# Recognizing an acidic and basic loop surface: a nanobody against dTTP/UTP pyrophosphatase

The surface covered here belongs to dTTP/UTP pyrophosphatase from Oscillospiraceae, and most of it is loop. An N-terminal segment offers glycine, serine, proline and arginine, a second loop offers a lysine beside an aspartate, and a third stretch mixes small residues with a tyrosine, acids and a lysine. Positive and negative charges lie close together, so a binder's charges must be placed with care. The binder is a nanobody, a single antibody domain that reaches its target mainly through three loops, CDR1, CDR2 and CDR3. Everything said here about structure and binding is computed; none of it has been measured in a laboratory.

Target sequence: MELILASGSPRRRQLLELYIKDFTVCASDFDEKAVQADTPEQLVEALARGKCLAVAGDHPDCLVVGSDTVVEVDGQVLGKPQDAEDAKRMLRALSGRTHAVHTGVCVSGGGRTESFVDSCKVRFFPLDEEEIERYTATAEPYDKAGAYAIQGRAALWLDRLEGDYYTIMGLPISRTARLIASFLAEKGGKR

Starting nanobody sequence: QVQLQESGGGLVQAGGSLRLSCAASGTDISLDSMGWYRQAPGKEREFVATIDYDGDKVYADSVKGRFTISRDNAKNTVYLQMNSLKPEDTAVYYCAVYPELVLLFEIQKDYWGQGTQVTVSS

Structure prediction before any mutation:
């Protein structure tokens, strides 16, 4: 059975390669703006399912994996900053606090669809204005939800993580691999 | 080693246009996020535009509708088309890349070009 990653993300591709190297990447044209949800967790799961099922519809004989990731503080989803002042606003909202990163994963194949959400709590040290000014003068914030990249300079702000680091990277690979394996075992007809 | 070289700057009258280019080597920009930033004399560097690996674009409010970011992955080059230029756009323009392929055991960092001067006269 051919495996498809329904995501253009290079990070998700690299993470999936830790488990299986032979798969196809297929970009989703799913309308993300049409999705409504009551919580960030429900939103990210619905987005992951939407991306996955959009590709699965065109590939009925394939195993398809979809994923989505959001950054959240106080129930509010943070997107990409629109400019330096917006990036500073987001970083001030995260300063000295615990926020959450939620990643939804969906796997579809053989008439079966399953999804889950993995969440990681991220606590930052208090950030002073000089740190925020220096950071927003770099390239890191402007293409990242929440205005930061944990694997870059923002690593200097990390007080504590609770959960799976790879959820922050965009794919909780250990749980994802186990879910994929359960689909593959079922296709092999053995229990 | 990642290297970025900007070109296409110059002197232009208000209302005019310029196209900046940023040629990259030492990285495959098709998998990267690329951006343009600028710094006017006596001011801090500011964000202008980014394009990610999916082609999603983000612009600073001050340039929306006037500037367009794009890239040519075959030429490993990112562009900034600047139209309807204003004196306030006068700055050194820098290209930057944030390589997305650096994984697991490395601290990711951004890389910068040396800059190209854009001067807009009244």
């Amino acid at each position: 059975m051919e495996l498809i990653l329904a995501s253009g993300s290079p990070r998700r591709r690299q993470l999936l390669e830790l488990y299986i190297k032979d798969f196809t990447v297929c970009a989703s044209d799913f309308d993300e703006k049409a999705v409504q949800a009551d919580t960030p967790e429900q939103l990210v799961e619905a987005l992951a399912r939407g991306k996955c099922l959009a590709v699965a519809g065109d590939h009925p004989d394939c195993l398809v994996v979809g994923s989505d990731t959001v950054v959240e503080v106080d129930g509010q989803v943070l997107g990409k900053p629109q400019d330096a002042e917006d990036a500073k606003r987001m970083l001030r909202a995260l300063s000295g606090r615990t926020h959450a990163v939620h990643t939804g994963v969906c796997v579809s194949g053989g008439g079966r669809t399953e999804s889950f959400v993995d969440s990681c709590k991220v606590r930052f040290f208090p950030l002073d204005e000089e740190e925020i000014e220096r950071y927003t003068a770099t390239a890191e914030p402007y293409d990242k939800a929440g205005a930061y990249a944990i694997q870059g300079r923002a690593a200097l702000w990390l007080d504590r993580l609770e959960g799976d680091y790879y959820t922050i990277m965009g794919l909780p690979i250990s749980r994802t691999a186990r879910l994929i394996a359960s689909f593959l075992a079922e296709k092999g007809g053995k229990r | 080693q990642v290297q970025l070289q900007e070109s296409g700057g110059g002197l232009v009258q208000a209302g005019g246009s310029l196209r900046l280019s940023c040629a990259a080597s030492g990285t495959d920009i098709s998998l990267d996020s690329m951006g343009w930033y600028r710094q006017a004399p006596g001011k801090e560097r500011e964000f202008v535009a980014t394009i990610d690996y999916d082609g999603d674009k983000v612009y600073a409010d001050s340039v929306k509708g006037r500037f367009t970011i794009s890239r040519d992955n075959a030429k490993n080059t990112v562009y900034l088309q600047m139209n309807s230029l204003k004196p306030e756009d006068t700055a050194v323009y820098y290209c930057a890349v944030y390589p997305e392929l650096v994984l697991l055991f490395e601290i990711q960092k951004d890389y910068w070009g040396q800059g190209t001067q854009v001067t807009v006269s009244s």

Both chains are numbered sequentially from their first residue, so the nanobody numbers follow no antibody scheme. In the starting model, the binder's D52 in CDR2 forms a salt bridge with the target's K80, and its Y53 lies against G8, S9 and P10. In CDR3, E100 pairs with the target's R11 and K144, Y98 rests on E140, K144 and A149, and D110 hydrogen-bonds to the backbone of A139. Each trial below changes the running best, which is at first this starting design.

## Trial 1: D52N

As a variant of the running best, D52N is predicted to be a weaker binder of the target, so D52 stays. This CDR2 aspartate forms a salt bridge with the target's K80. The asparagine that replaces it is not placed reliably by the model. A likely reason is charge: asparagine is close to aspartate in size but neutral, and cannot pair with a lysine in the same way.

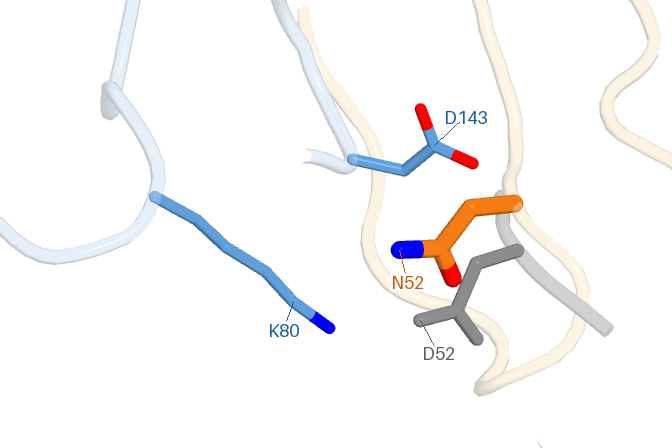
The D52N mutation in close-up, with the old side chain in gray, the new one in orange and the target's K80 and D143 in blue. Here and below, any dashes link polar atoms that lie close in one sampled model; the description keeps to bonds found in a majority of the models.

## Trial 2: L101I/L104P/D110E

Our model suggests that L101I/L104P/D110E, three mutations in CDR3, leaves recognition of the target about the same, and the running best is kept. L101 had rested on the target's Q14 and bonded to it through its backbone; I101 only grazes R11, Q151 and M169. L104 gives up L18 for a faint contact between P104 and Y166. E110 keeps the salt bridge of D110 with R153 but loses its hold on A139. Elsewhere, the binder's V102 gains contact with R11 while W112 loses T138. The contacts do not show how these changes balance, and the trial cannot separate them.

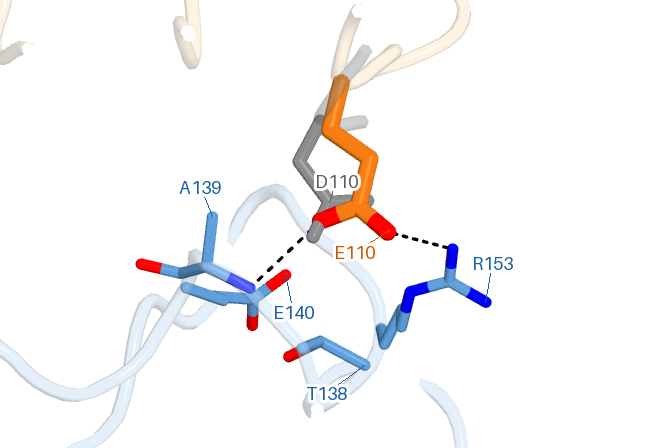
The D110E mutation from this trial, shown near the target's T138, A139, E140 and R153.

## Trial 3: L31D

The L31D variant's engagement with the target likely intensifies, and the mutation is carried forward. In CDR1, L31 makes only slight contact with the target's P10 and R13. D31 sits firmly against P10 and forms a salt bridge with R13. The gain probably reflects charge, since an acid can pair with this arginine and leucine cannot.

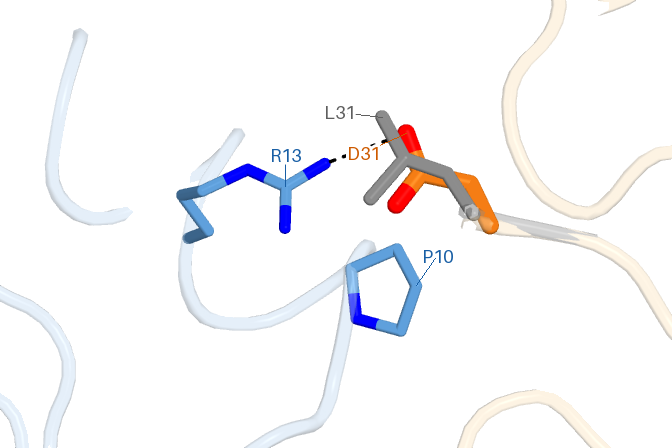
The L31D mutation beside the target's P10 and R13.

## Trial 4: Y98F/D110E

As a variant of the running best, Y98F/D110E is a weaker binder of the target by prediction, and neither mutation is kept. Both positions are in CDR3. Y98 lies against the target's E140, K144 and A149, while the side chain of D110 hydrogen-bonds to the backbone of A139 and touches that residue. The model gives no dependable placement for F98 or E110. Phenylalanine lacks tyrosine's hydroxyl and glutamate is longer than aspartate, but with both changed at once the loss cannot be assigned to either.

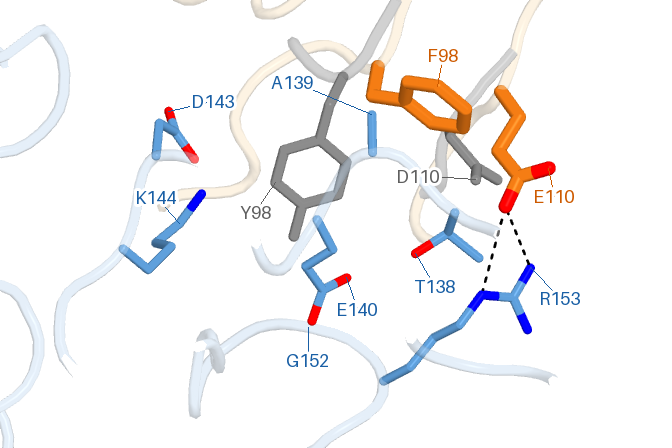
The Y98F and D110E mutations, drawn with the target's T138, A139, E140, D143, K144, G152 and R153.

## Trial 5: D52Q/E100D

Our model suggests that D52Q/E100D hinders recognition of the target, so the running best is unchanged. D52, in CDR2, still holds its salt bridge with the target's K80. E100, in CDR3, lies against P10 and R11 and pairs with both R11 and K144, despite the nearby acid D143. Neither replacement settles into a trustworthy position. Q52 is neutral, which may cost the pairing with K80, and D100 keeps its charge on a shorter side chain. How much each contributes remains open.

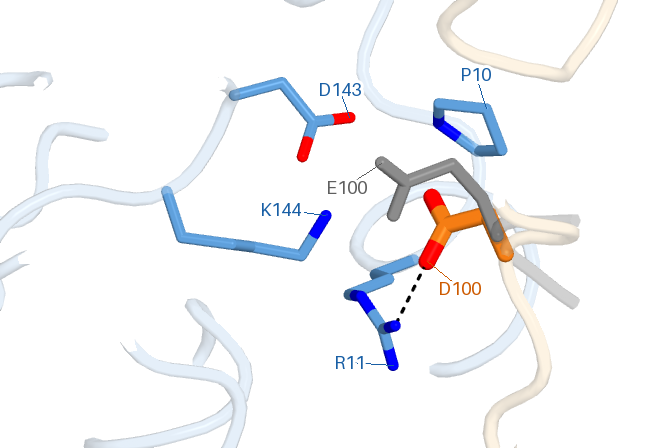
The E100D mutation from this trial, with the target's P10, R11, D143 and K144.

## Trial 6: V58R

The V58R variant's engagement with the target likely intensifies, and R58 joins the running best. V58, in CDR2, rests on the target's Q82. R58 lies along K80 instead, even though both side chains are positively charged. That proximity alone would not suggest a gain, and the contacts do not fully explain one. Arginine's greater length, which lets it cover more of this loop, may help.

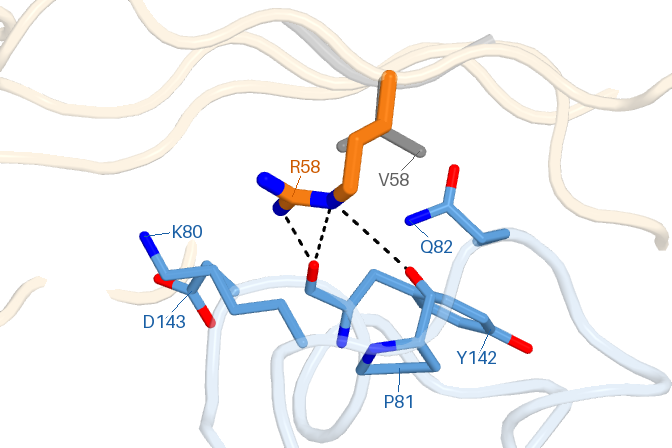
The V58R mutation near the target's K80, P81, Q82, Y142 and D143.

## Trial 7: Y98L

As a variant of the running best, Y98L is predicted to be about equally effective at binding the target, and Y98 is retained. The CDR3 tyrosine touches the target's E140, K144 and A149, whereas L98 keeps only the contact with E140. Leucine is smaller and not aromatic, which fits the reduced coverage. Why the predicted binding does not fall with it is not clear from the contacts.

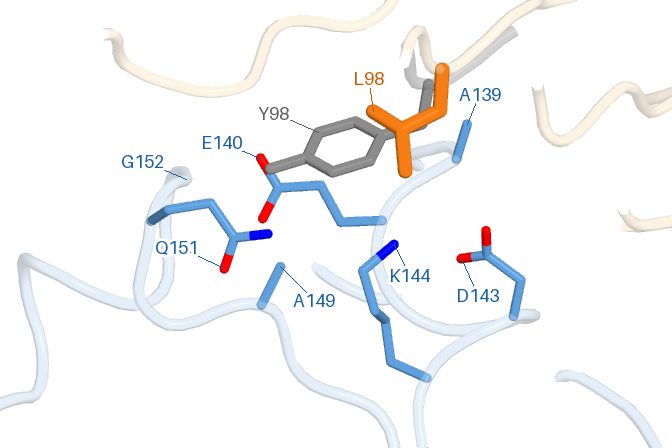
The Y98L mutation, set among the target's A139, E140, D143, K144, A149, Q151 and G152.

## Trial 8: D110L

Our model suggests that D110L strongly hinders recognition of the target, and the mutation is dropped. The side chain of D110, near the end of CDR3, hydrogen-bonds to the backbone of the target's A139 and rests against the same residue. L110 has no position that the model supports with confidence. Polarity is the probable cause: leucine's side chain cannot form a hydrogen bond.

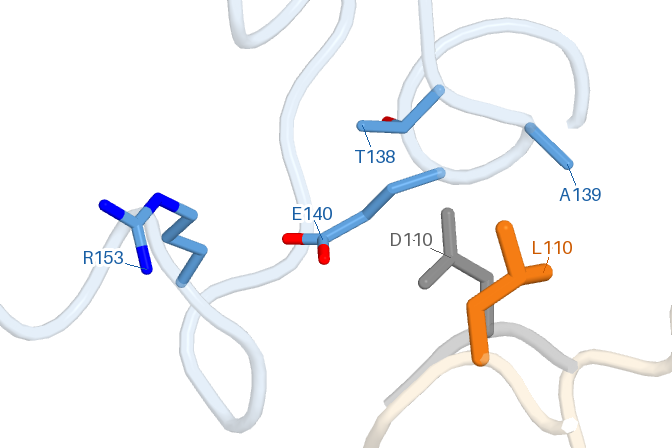
The D110L mutation, with the target's T138, A139, E140 and R153.

## Trial 9: L101I

The L101I variant's engagement with the target likely intensifies, and I101 is carried forward. In the running best, L101 of CDR3 lies against the target's P10. I101 makes only a light contact with Q14. On contacts alone this looks like a loss, so they do not account for the predicted gain. The two side chains are equally greasy and differ only in shape.

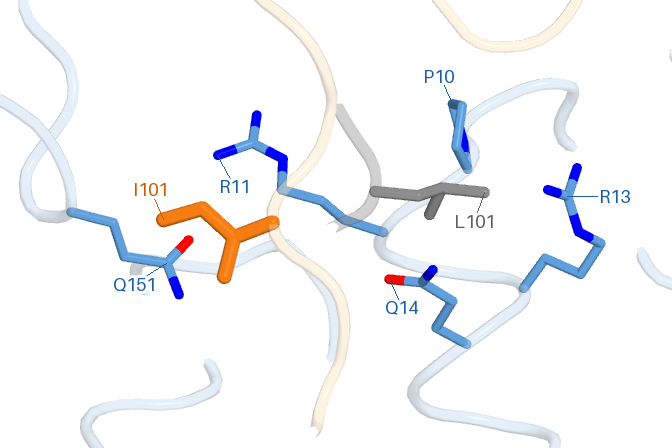
The L101I mutation, with the target's P10, R11, R13, Q14 and Q151.

## Trial 10: S33I

As a variant of the running best, S33I is a far weaker binder of the target by prediction, and S33 remains. This CDR1 serine sits against the target's D143, and I33 touches the same residue. Around it, the binder's D52 gains contact with D143, I107 gains G152, E44 comes near the like-charged E133, and R58 loses Q82. The likely problem is that isoleucine places a bulkier, nonpolar side chain beside an acid, where a small polar one had fitted.

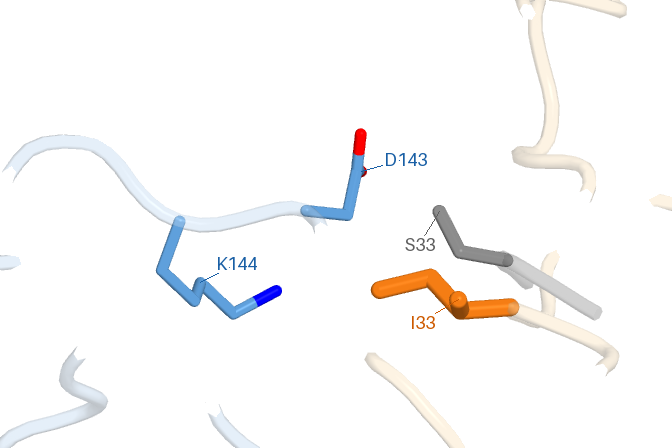
The S33I mutation beside the target's D143 and K144.

## Trial 11: Y98E

Our model suggests that Y98E severely hinders recognition of the target, and the running best stands. Y98 now touches the target's A139, E140, K144 and A149 and hydrogen-bonds to E140. E98 does gain a salt bridge with K144, but it keeps contact only with E140 and brings its negative charge close to both E140 and D143. V102 picks up R11, Q14 and L15, while R58 loses a hydrogen bond to the backbone of Y142. Repulsion from the two acids probably outweighs the new pairing.

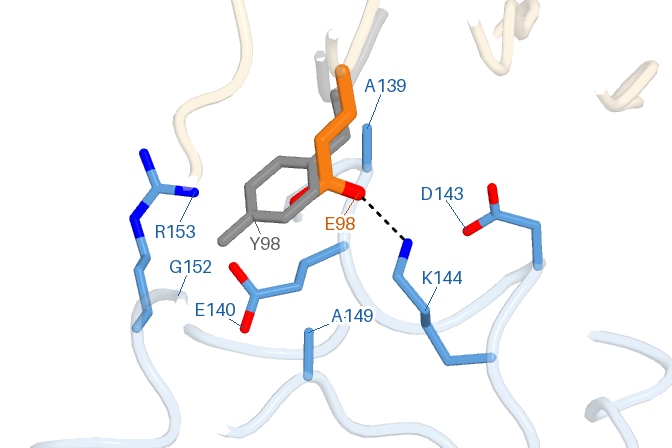
The Y98E mutation among the target's A139, E140, D143, K144, A149, G152 and R153.

## Trial 12: D52E/Y59E/F105G

The D52E/Y59E/F105G variant's engagement with the target likely intensifies, and all three mutations are carried forward. In CDR2, E52 preserves the salt bridge of D52 with the target's K80 and also lies against K80 and D143. Y59 only skims Q82 and D83, whereas E59 bonds to Q82 through its backbone, not its new side chain. In CDR3, neither F105 nor G105 holds a lasting contact. W112 gains A139 and R58 loses Q82. Glutamate's extra length may explain the broader contact at position 52, but the trial does not show which mutation drives the gain.

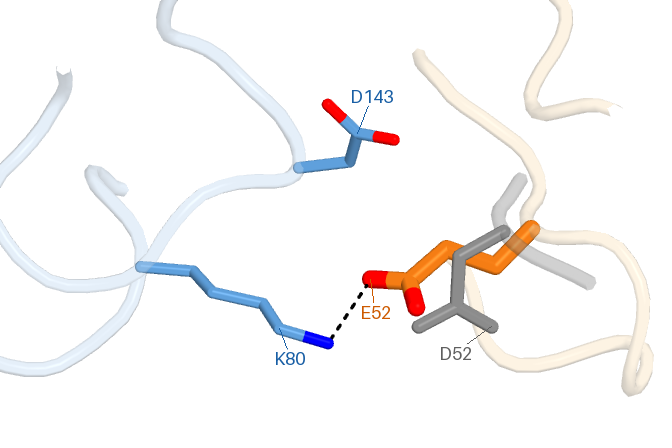
The D52E mutation from this trial, with the target's K80 and D143.

## Trial 13: D110E

As a variant of the running best, D110E is predicted to be a weaker binder of the target, so D110 is kept. E110 retains the hydrogen bond to the backbone of the target's A139 and the salt bridge with R153, and it adds contact with T138. It also comes near E140, a like charge. Nearby, Y98 loses A139 while Q108 gains a backbone hydrogen bond with Q151. The longer acid's approach to E140 may be what costs it.

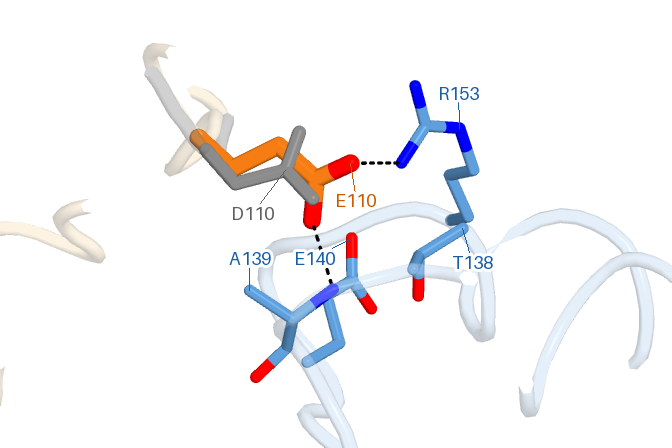
The D110E mutation near the target's T138, A139, E140 and R153.

## Trial 14: I101V

Our model suggests that I101V leaves recognition of the target about the same, and I101 is kept. The CDR3 isoleucine lightly meets the target's R13 and Q14, while V101 settles against P10. Both side chains are nonpolar and branched, and valine is only slightly smaller, which may be why so little changes.

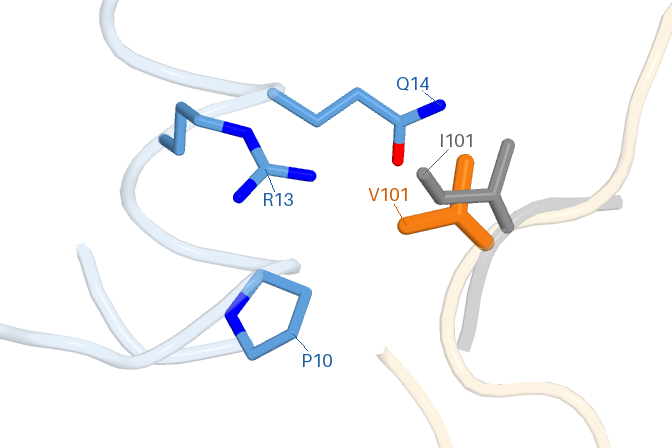
The I101V mutation, with the target's P10, R13 and Q14.

## Trial 15: E52D/E59Y/D110E

The E52D/E59Y/D110E variant's engagement with the target likely fades by a wide margin, and the running best is unchanged. In CDR2, D52 keeps the salt bridge with the target's K80 but loses the closer contact with K80 and D143, and Y59 trades a backbone hydrogen bond to Q82 for a glancing touch. In CDR3, E110 bonds to the backbones of A139 and E140 but no longer pairs with R153. Y98 gains a hydrogen bond to E140 and loses A139, V102 gains a backbone bond to Q14, and E44 nears E133. Aspartate's shorter reach may contribute, though the three mutations cannot be told apart.

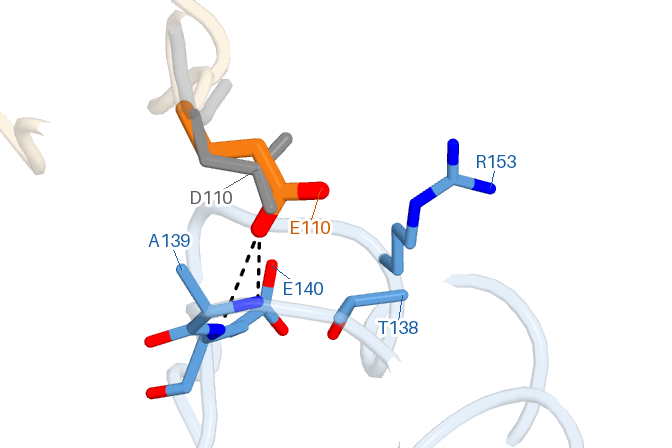
The D110E mutation from this trial, with the target's T138, A139, E140 and R153.

## Trial 16: R58E

As a variant of the running best, R58E is a far weaker binder of the target by prediction, and R58 stays. The CDR2 arginine lies along the target's K80 and hydrogen-bonds to the backbones of P81 and Y142. E58 has the charge opposite to K80, yet it makes only faint contact with K80 and Y142. The binder's S33 loses D143, E52 loses its packing against K80 and nears D143, and E59 loses Q82, while Y98 gains a hydrogen bond to E140. The shorter glutamate probably cannot replace what arginine's length and hydrogen bonds supply.

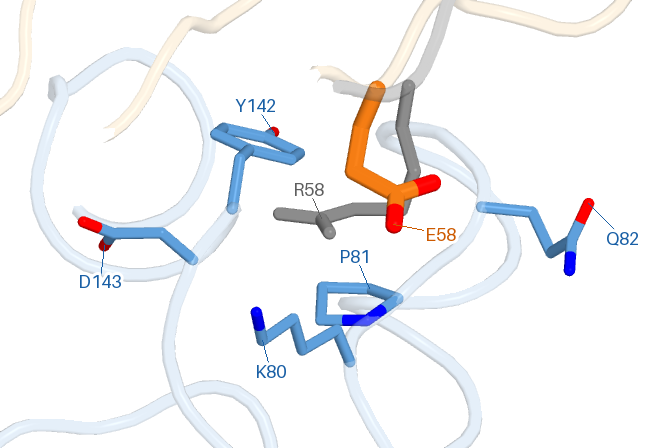
The R58E mutation, with the target's K80, P81, Q82, Y142 and D143.

## Trial 17: V102P/L104P

Our model suggests that V102P/L104P enhances recognition of the target, and both CDR3 mutations are carried forward. Neither V102 nor L104 has a lasting contact beforehand. P102 now brushes the target's R11, and P104 still touches nothing consistently. The neighbors change more: E100 gains contact with R11, and I101 with Q14. Proline restricts the backbone, so a steadier loop is one possible reason, but the two prolines are not tested apart.

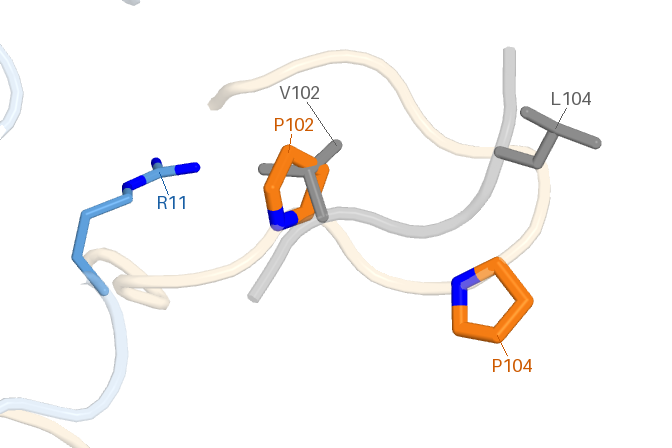
The V102P and L104P mutations, with the target's R11.

## Trial 18: D31M/D110A

The D31M/D110A variant's engagement with the target likely fades sharply, and neither mutation is kept. D31, in CDR1, lies against the target's P10 and forms a salt bridge with R13. D110, in CDR3, hydrogen-bonds to the backbone of A139. M31 and A110 both lack a reliable modelled position. Neither new side chain carries a charge or can replace those polar interactions, which probably explains the loss, though not how it divides between them.

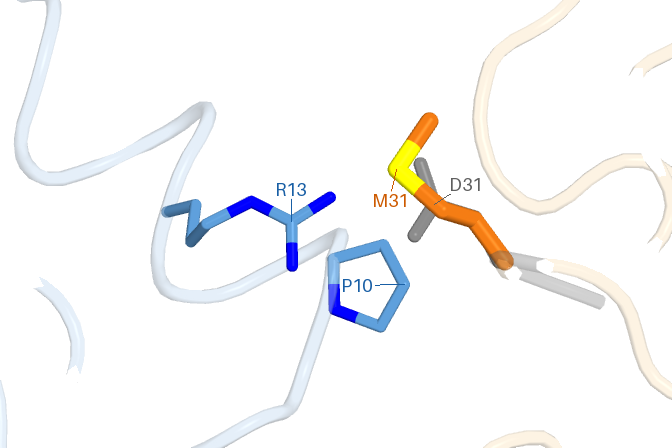
The D31M mutation laid onto the earlier design's pose, with the target's P10 and R13.

## The final design

The best design overall is the one reached in trial 17. It carries L31D, D52E, V58R, Y59E, L101I, V102P, L104P and F105G, and it is predicted to bind far better than the starting nanobody.

Final nanobody sequence: QVQLQESGGGLVQAGGSLRLSCAASGTDISDDSMGWYRQAPGKEREFVATIEYDGDKREADSVKGRFTISRDNAKNTVYLQMNSLKPEDTAVYYCAVYPEIPLPGEIQKDYWGQGTQVTVSS

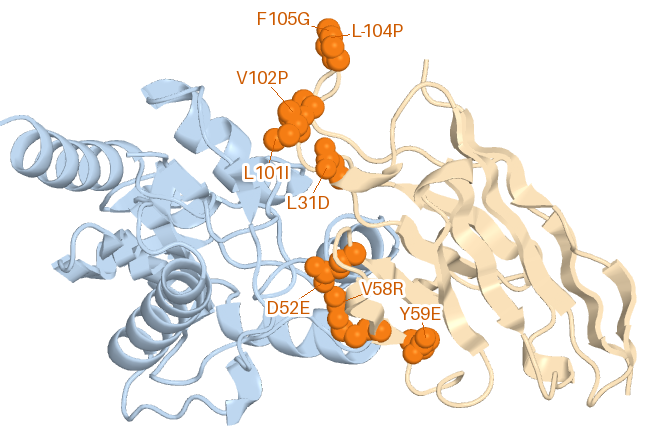
The whole final complex, with the target in pale blue, the binder in pale orange and the side chains that differ from the start as orange spheres.

## What this target wants from a binder

The predictions favor acids placed opposite the target's basic residues. Position 31 wants an aspartate to meet R13; leucine is weaker there, and methionine appears only in a losing pair. Position 52 wants a negative charge for K80. Neutral asparagine loses on its own and glutamine loses in a pair, while glutamate looks better than aspartate only in trials that changed other positions too. E100, which pairs with R11 and K144, is best left alone, although its one replacement was tested alongside another.

Position 110 wants aspartate specifically, for its hydrogen bond to the backbone of A139. Leucine is strongly disfavored and the longer glutamate is weaker by itself, despite one neutral result in a combination.

Position 58 favors a long arginine that reaches backbone groups around K80. Valine is weaker and glutamate much weaker, so matching K80's charge is not enough there. Position 33 favors a small polar serine beside D143, not a bulky nonpolar side chain.

Position 98 faces E140 and D143. Tyrosine and leucine are predicted to serve about equally well, but a negative charge should be avoided. Position 101 accepts small changes among nonpolar residues, with isoleucine and valine nearly level and leucine somewhat behind. The prolines at 102 and 104 are favored only as a pair, and the separate effects of E59 and G105 remain unknown.

The broad lesson is to place each charge by its whole neighborhood. On this surface acids and bases sit side by side, and a side chain that finds one partner may also meet a repelling neighbor.